User: How does this antibody Fv sit on its target, a YdhG-like domain-containing protein from a Gracilibacteria bacterium?

Starting design: VH: EVQLQESGPSLVKPSQTLSLTCSVTGDSNNRIQWSWIRKFPGNKLEYMGYIYIKDRTFYHPSLKSRISITRDTSKNQHYLQLSSVTTEDTATYYCANGGLHYWGEGTLVTVSA VL: DIVLTQSPATLSVTPGDSVSLSCRASQSISNKLHWYQQKSHESPRLLIKYASTLNSGIPSRFSGSGSGTDFTLSINSVETEDFGMYFCQQQLTDLRTFGGGTKLEIK

Target: MQTPQTIQDYISQFPQDIQIILENIKKLISETNPQLTQSINYGIPTFKHKGKNFVHFGAFKDHIGFFPGPKTIEKFKSDLQDFKISKGTIQFSLDKKIPYDLIQKIVDYKNKEEAK

This is the structural model for those sequences.
């Protein structure tokens, strides 16, 4: 497959267990706000709100990368103590359970902040 | 555009190892999953397995003891080995990407004494 | 194993007819069902992905529908180039499985 055109195309290139994780993340983001639009930016799944990047996510060799942005990461710093983080990026290891409840909290927060 | 091409012998004797190469062009070979599929006489398709990233594989349970899928990123190639073949392994063999959007042209392999 | 049952096995039609091909899964596969066409001496060609999404470059006379266990490929006004084999394929599990195929042939 060339560069994926859709998030579904991106997801299709992964093993079953990783596809399930990516679909769950896609679903929880899209259900948070139906007005978010989907795209591929930087080669990975991206949700946008009114043309601006809202979050990115993708699968890597040993982790899921979640990209809510540096302001959001700073807000959730105390909740992210057990995760590898960097500027704008959180890594969720594939050797451990994916913390969907935490991802949901982050997405909910960012959605409320964007609504202002 | 991604293009895949299978190559290898068209005739293999029973008990030998079938070895095929898939050559990929039009892609940086950074795609993360590569698959092998075969079509038997009578138009039956069987998914044989994949290689994911460098060395994570999945194999069809009926083939697991005989199959190996490997890759060489520097050559943009991935490989199928199927050991201890019988005439029941006669088929057209295809390589494809992980999502099965792009398929090679296929190569007929006949297993005959 | 997720078994995909395609029907009919053979469908004889005249160009211009509209047809529907069935694929039934042995368990729910959500929308993870793809349709392929394979003509003689060619490799499979992806027509429909995720049950209903038309693949790039595929004529709009092809469409797909269904979810769960029952899926349909429809061809509106069959053209002579459409004759050949049609396969469904599920990608819910790592063991991807194919249907047995439907041969679309000229009456």
């Amino acid at each position: 497959m060339q560069t994926p055109q859709t998030i579904q195309d991106y997801i299709s290139q992964f093993p079953q267990d990783i596809q399930i994780i990516l679909e769950n993340i896609k679903k929880l983001i899209s259900e948070t706000n139906p007005q978010l639009t989907q795209s591929i930016n930087y080669g990975i799944p991206t949700f946008k709100h009114k043309g601006k990047n809202f979050v990115h996510f993708g699968a890597f060799k040993d982790h899921i990368g979640f990209f809510p942005g540096p302001k959001t990461i700073e807000k959730f710093k105390s909740d992210l103590q057990d995760f590898k983080i960097s500027k704008g990026t959180i890594q969720f290891s594939l050797d451990k359970k994916i913390p969907y409840d935490l991802i949901q909290k982050i997405v909910d927060y960012k959605n409320k902040e964007e609504a202002k | 555009e991604v293009q895949l091409q299978e190559s290898g012998p068209s005739l293999v004797k029973p008990s030998q190892t079938l070895s095929l190469t898939c050559s990929v062009t039009g892609d940086s070979n950074n795609r993360i999953q590569w698959s092998w599929i075969r079509k038997f006489p009578g138009n039956k398709l069987e998914y044989m397995g994949y290689i994911y990233i460098k060395d994570r594989t999945f194999y069809h349970p009926s083939l697991k003891s005989r199959i190996s899928i490997t890759r060489d990123t520097s050559k943009n190639q991935h490989y199928l080995q199927l050991s201890s073949v019988t005439t029941e392994d006669t088929a057209t063999y295809y390589c494809a990407n992980g999502g099965l959007h792009y398929w090679g042209e296929g190569t007929l392999v006949t297993v005959s004494a | 194993d997720i078994v995909l049952t395609q029907s009919p096995a053979t469908l004889s039609v005249t160009p211009g007819d509209s047809v529907s091909l069935s694929c039934r899964a042995s368990q729910s596969i959500s929308n993870k069902l793809h349709w392929y066409q394979q003509k003689s001496h060619e490799s499979p060609r992806l027509l429909i992905k995720y049950a209903s999404t038309l693949n790039s470059g595929i004529p709009s006379r092809f469409s797909g529908s269904g979810s769960g266990t029952d899926f349909t490929l429809s061809i509106n006004s069959v053209e002579t180039e459409d004759f050949g084999m049609y396969f469904c394929q599920q990608q819910l599990t790592d063991l991807r499985t194919f249907g047995g195929g439907t041969k679309l042939e000229i009456k």

Reply: Structures and binding outcomes here are all predictions from a model, not measurements. H: and L: mark the antibody's heavy and light chains, each numbered sequentially; unprefixed residues are the target's.

The heavy loops cover Gln13, Phe14 and Pro15, and H:Arg56 forms a salt bridge with Asp17. The light chain meets helical residues Gln8, Ser12 and Gln16, while L:Lys49 pairs with Asp9.

User: What does proline in place of H:Gln33 do?

Reply: This CDR-H1 glutamine only grazes Gln13, Phe14 and Pro15. With proline, predicted affinity increases, and the design becomes the parent for further changes. The ring rests against those same residues, probably because a compact, nonpolar shape suits this patch.

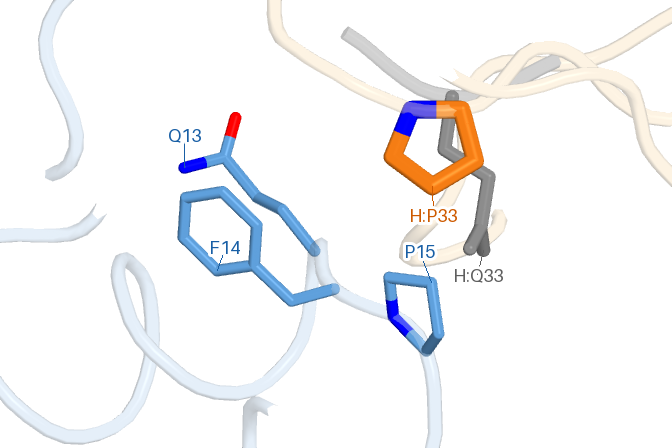
Proline in place of H:Gln33 beside Gln13, Phe14 and Pro15, with the old side chain gray, the new orange and the target blue. In every panel, a dashed line is a polar contact in that particular model; the text goes by what most predictions agree on, which may be fewer bonds.

User: And lysine in place of H:Pro33, with valine in place of L:Tyr50?

Reply: The proline covers that patch, while the CDR-L2 tyrosine touches Ser12 and hydrogen-bonds to Gln8's backbone. The design ranks far lower. No reliable pose emerges, so crowding by lysine and loss of the tyrosine's bond are only possibilities.

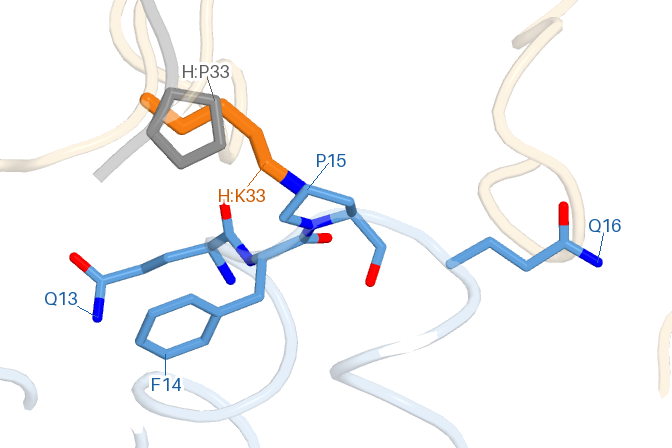
Lysine in place of H:Pro33, overlaid on the parent's pose near Gln13 through Gln16.

User: What about methionine in place of H:Arg31 and leucine in place of H:Tyr102?

Reply: The CDR-H1 arginine brushes Phe14 and Phe60; the CDR-H3 tyrosine lies against Met1. Predicted affinity is essentially unchanged, so the parent stays. Methionine settles on Phe60 and Lys61 while leucine scarcely reaches Met1, perhaps an even trade.

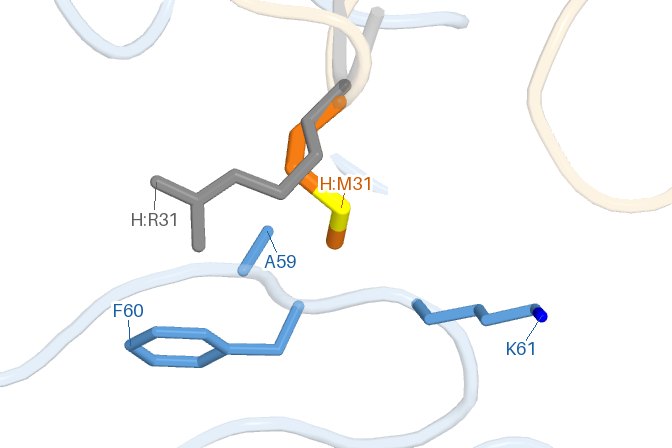
Methionine in place of H:Arg31, with Ala59, Phe60 and Lys61.

User: Glycine in place of H:Phe58, with asparagine in place of L:Leu95?

Reply: These CDR-H2 and CDR-L3 residues have no consistent contact with the target. The modelled interaction gets weaker. Their replacements make none either, and a backbone bond to Gln16 merely moves from L:Asp94 to L:Leu92, so the contacts offer no clear explanation.

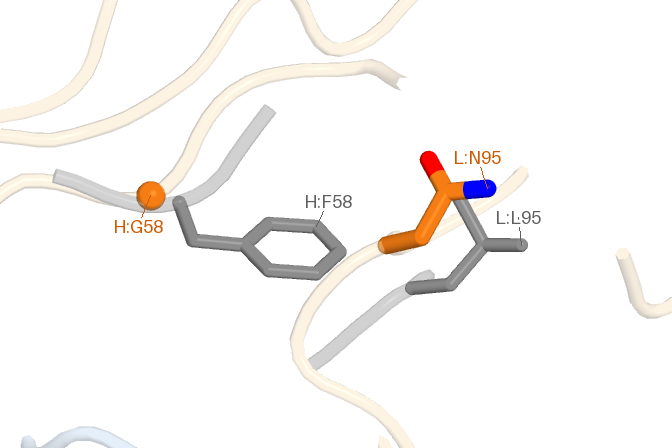
Glycine in place of H:Phe58 and asparagine in place of L:Leu95, with no target residue close enough to draw.

User: How about asparagine in place of both H:Arg31 and L:Asp94?

Reply: The arginine skims Phe14 and Phe60, and the CDR-L3 aspartate holds Gln16 through packing and hydrogen bonds. This pair is disfavored by the calculation. H:Asn31 makes only glancing contact. L:Asn94 still bonds to Gln16's backbone but loses the rest of that grip, which may account for the decline.

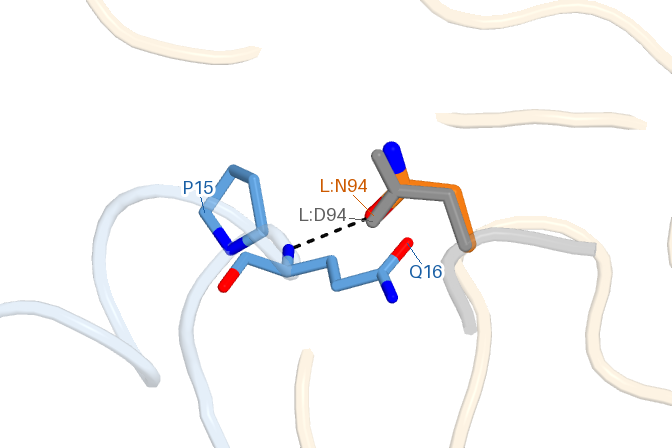
Asparagine in place of L:Asp94, beside Pro15 and Gln16.

User: Tyrosine in place of H:Arg56, and tryptophan in place of H:Tyr102?

Reply: The CDR-H2 arginine leans on Pro15 and pairs with Asp17; H:Tyr102 touches Met1. Predicted affinity decreases. Tryptophan covers Met1 and Gln2, and the new tyrosine keeps Pro15 but offers Asp17 only a hydrogen bond. Losing the charge pair is a plausible cost.

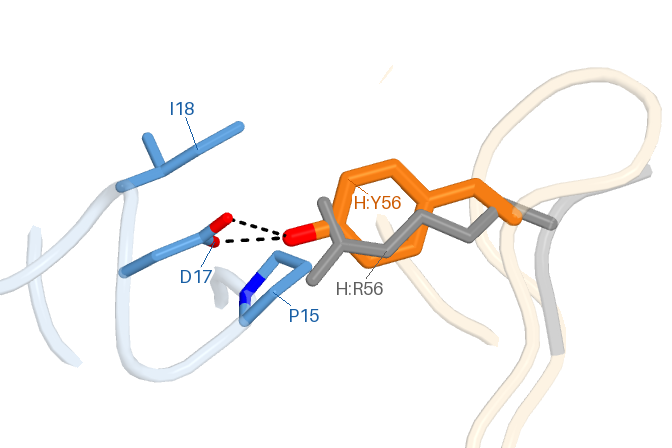
Tyrosine in place of H:Arg56, with Pro15, Asp17 and Ile18.

User: What follows from phenylalanine in place of H:Arg31 and methionine in place of H:Tyr50?

Reply: The arginine lightly touches Phe14 and Phe60, and the CDR-H2 tyrosine sits on Pro15. The modelled interaction gets stronger, making this the parent. Methionine retains Pro15, while phenylalanine finds no stable partner. The antibody shifts, bringing H:Ile32 onto Phe60 and letting H:Tyr52 hydrogen-bond to Asp17. That reseating may explain the gain, though neither change is isolated.

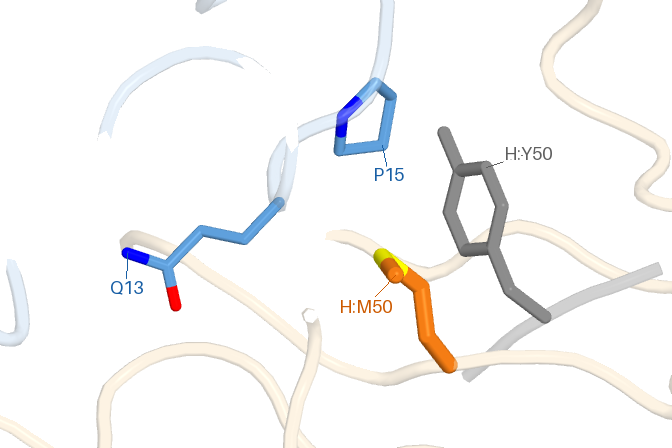
Methionine in place of H:Tyr50, near Gln13 and Pro15.

User: Glycine in place of H:Ile32, with valine in place of H:Met50?

Reply: The CDR-H1 isoleucine nestles against Phe14 and Phe60, and methionine against Pro15. By the model, this design is far less likely to bind. Neither replacement keeps hold of the target, and the pose moves, suggesting that the smaller residues cannot reach these nonpolar surfaces.

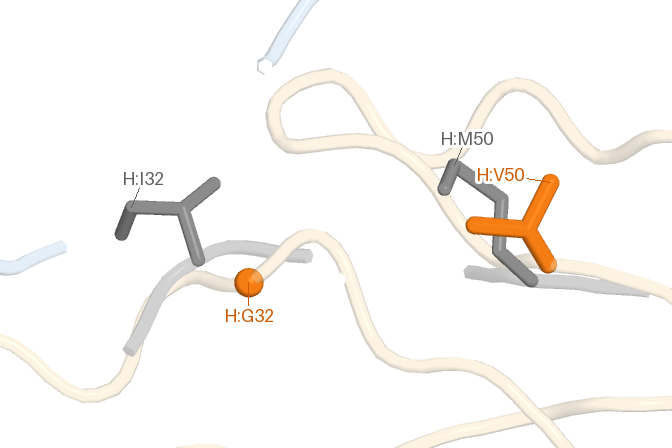
Glycine in place of H:Ile32 and valine in place of H:Met50, with the parent overlaid on the new pose.

User: And glutamine in place of both H:Ile53 and H:Tyr102?

Reply: The CDR-H2 isoleucine contacts Ile18, Ala59, Asp62 and Leu94; the tyrosine touches Thr3 and bonds to Met1's backbone. The design ranks about level with the parent, which is kept. H:Gln53 fits against Phe14, Phe60 and Leu94 and hydrogen-bonds to Phe60's backbone, while H:Gln102 preserves the Met1 bond. Packing lost at H:Ile32 may offset the gains.

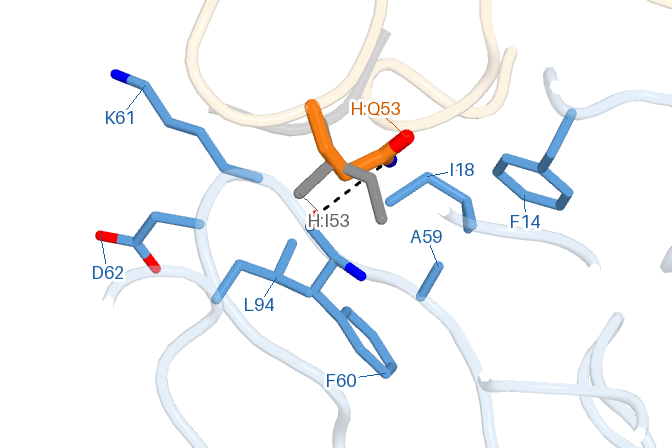
Glutamine in place of H:Ile53, among Phe14, Ile18, Phe60 and Leu94.

User: What about aspartate in place of H:Ile53 and serine in place of L:Asp94?

Reply: The isoleucine lies among Ile18, Ala59, Asp62 and Leu94, and L:Asp94 meets Pro15 and Gln16. Predicted affinity decreases sharply. In an altered pose, H:Asp53 touches Lys61 instead, and serine keeps Pro15 and the Gln16 backbone bond. A carboxylate probably suits a partly nonpolar site beside Asp62 poorly, although serine may contribute.

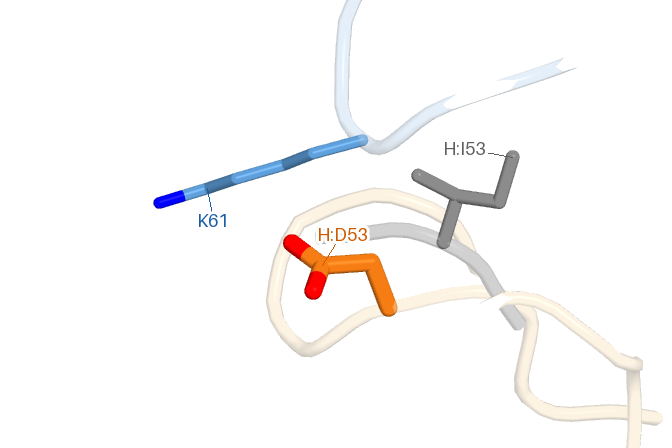
Aspartate in place of H:Ile53 near Lys61, with the parent overlaid on the new pose.

User: Arginine in place of H:Pro33, with proline in place of L:Asp94?

Reply: H:Pro33 rests on Gln13 and Phe14, the aspartate on Pro15 and Gln16. The calculation strongly disfavors this design and cannot place it with confidence. Like lysine, arginine may be too long and charged here, but both come with another change.

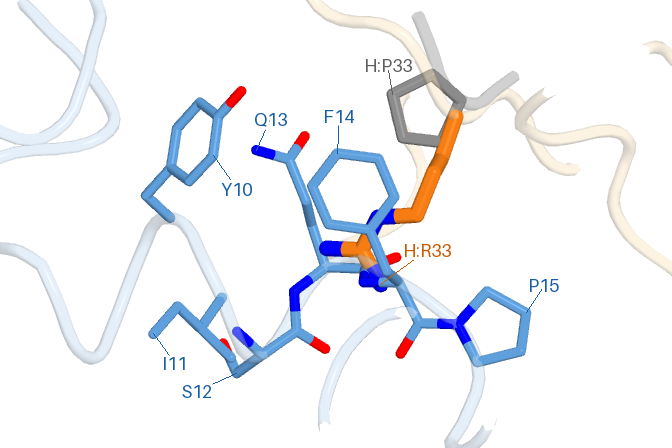
Arginine in place of H:Pro33, overlaid on the parent's pose near Tyr10 through Pro15.

User: Valine in place of H:Tyr52, and histidine in place of H:Asn97?

Reply: The CDR-H2 tyrosine spans Pro15, Asp17 and Ile18, hydrogen-bonding to Asp17; the CDR-H3 asparagine grazes Thr3. The design ranks much lower, and its pose is uncertain. Valine lacks the tyrosine's reach and hydroxyl, a likely cost, though histidine's share is unknown.

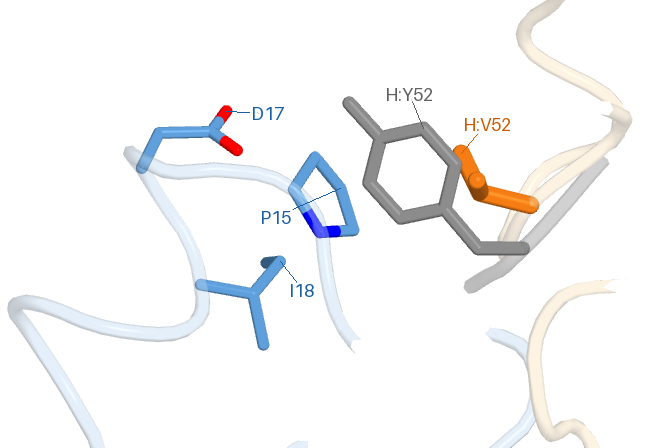
Valine in place of H:Tyr52, with Pro15, Asp17 and Ile18.

User: How about arginine in place of H:Asn30 and asparagine in place of H:Met50?

Reply: H:Asn30, in CDR-H1, touches Gly43 and bonds to Tyr42's backbone, while methionine covers Pro15. The modelled interaction gets far weaker. The antibody repositions, with neither new residue steadily engaged. As with valine at H:50, losing the Pro15 contact may matter.

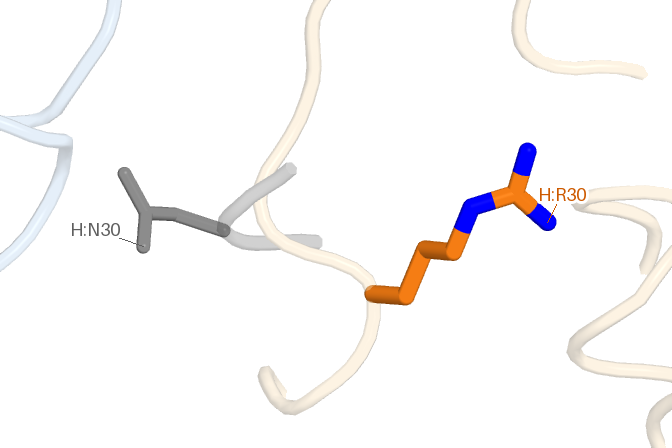
Arginine in place of H:Asn30, with the parent overlaid on the new pose.

User: Glutamine in place of H:Ile53, with phenylalanine in place of H:His101?

Reply: The isoleucine touches Ile18, Ala59, Asp62 and Leu94, and the CDR-H3 histidine hydrogen-bonds to Thr3. This design is favored by the calculation and becomes the parent. Glutamine again bonds to Phe60's backbone, H:Phe101 lies against Asp9, and H:Phe31 reaches Phe60 and Lys61. Since the earlier H:Gln53 design comes out level, H:Phe101 may make the difference, but retaining H:Tyr102 could too.

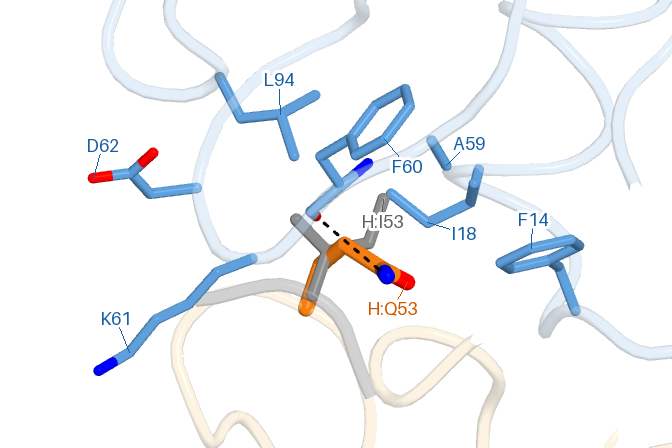
Glutamine in place of H:Ile53, with Phe14, Ala59, Phe60 and Leu94.

User: And threonine in place of H:Ile32, with alanine in place of H:Pro33?

Reply: Both old residues contact Gln13, and proline also meets Phe14. Predicted affinity decreases. Threonine hydrogen-bonds to Gln13, but alanine only skims the patch, so the new bond may not repay the lost packing.

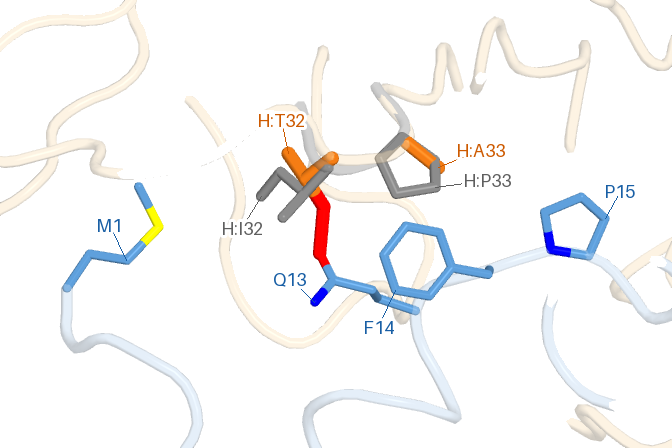
Threonine in place of H:Ile32 and alanine in place of H:Pro33, near Met1, Gln13, Phe14 and Pro15.

User: Which design ranks highest overall?

Reply: The one carrying H:Phe31, H:Pro33, H:Met50, H:Gln53 and H:Phe101. It ranks far above the start, and its interface is predicted with confidence.

Final design: VH: EVQLQESGPSLVKPSQTLSLTCSVTGDSNNFIPWSWIRKFPGNKLEYMGMIYQKDRTFYHPSLKSRISITRDTSKNQHYLQLSSVTTEDTATYYCANGGLFYWGEGTLVTVSA VL: DIVLTQSPATLSVTPGDSVSLSCRASQSISNKLHWYQQKSHESPRLLIKYASTLNSGIPSRFSGSGSGTDFTLSINSVETEDFGMYFCQQQLTDLRTFGGGTKLEIK

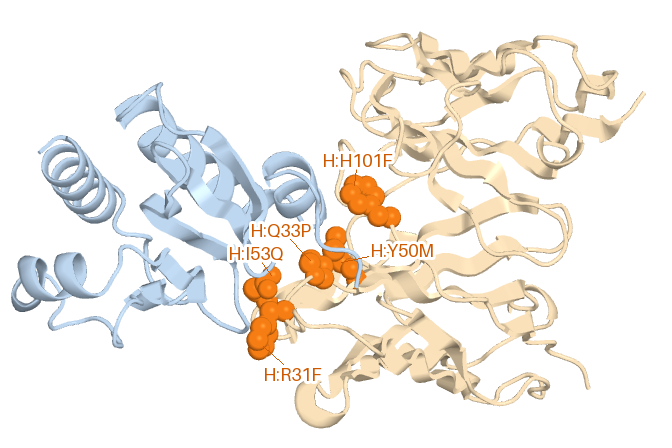
The final complex, with the target pale blue, the antibody pale orange and side chains that differ from the start as orange spheres.

User: What does this target want from a binder?

Reply: The predictions favor close, largely nonpolar packing over Gln13, Phe14 and Pro15. Proline at H:33 has the clearest support, as the only change made alone. Paired changes suggest keeping isoleucine at H:32, a hydrophobic side chain long enough to reach Pro15 at H:50, and tyrosine at H:52.

Around that core, they favor arginine at H:56 opposite Asp17 and aspartate at L:94 against Gln16. H:53 accommodates isoleucine or a glutamine that bonds to Phe60's backbone. The top design also sets phenylalanines at H:31 and H:101 against Phe60 and Asp9, respectively, though their separate worth is unknown.

The calculation disfavors designs that put long, charged residues at H:33 or aspartate at H:53, or that trade the packing side chains at H:32, H:50 and H:52 for short ones.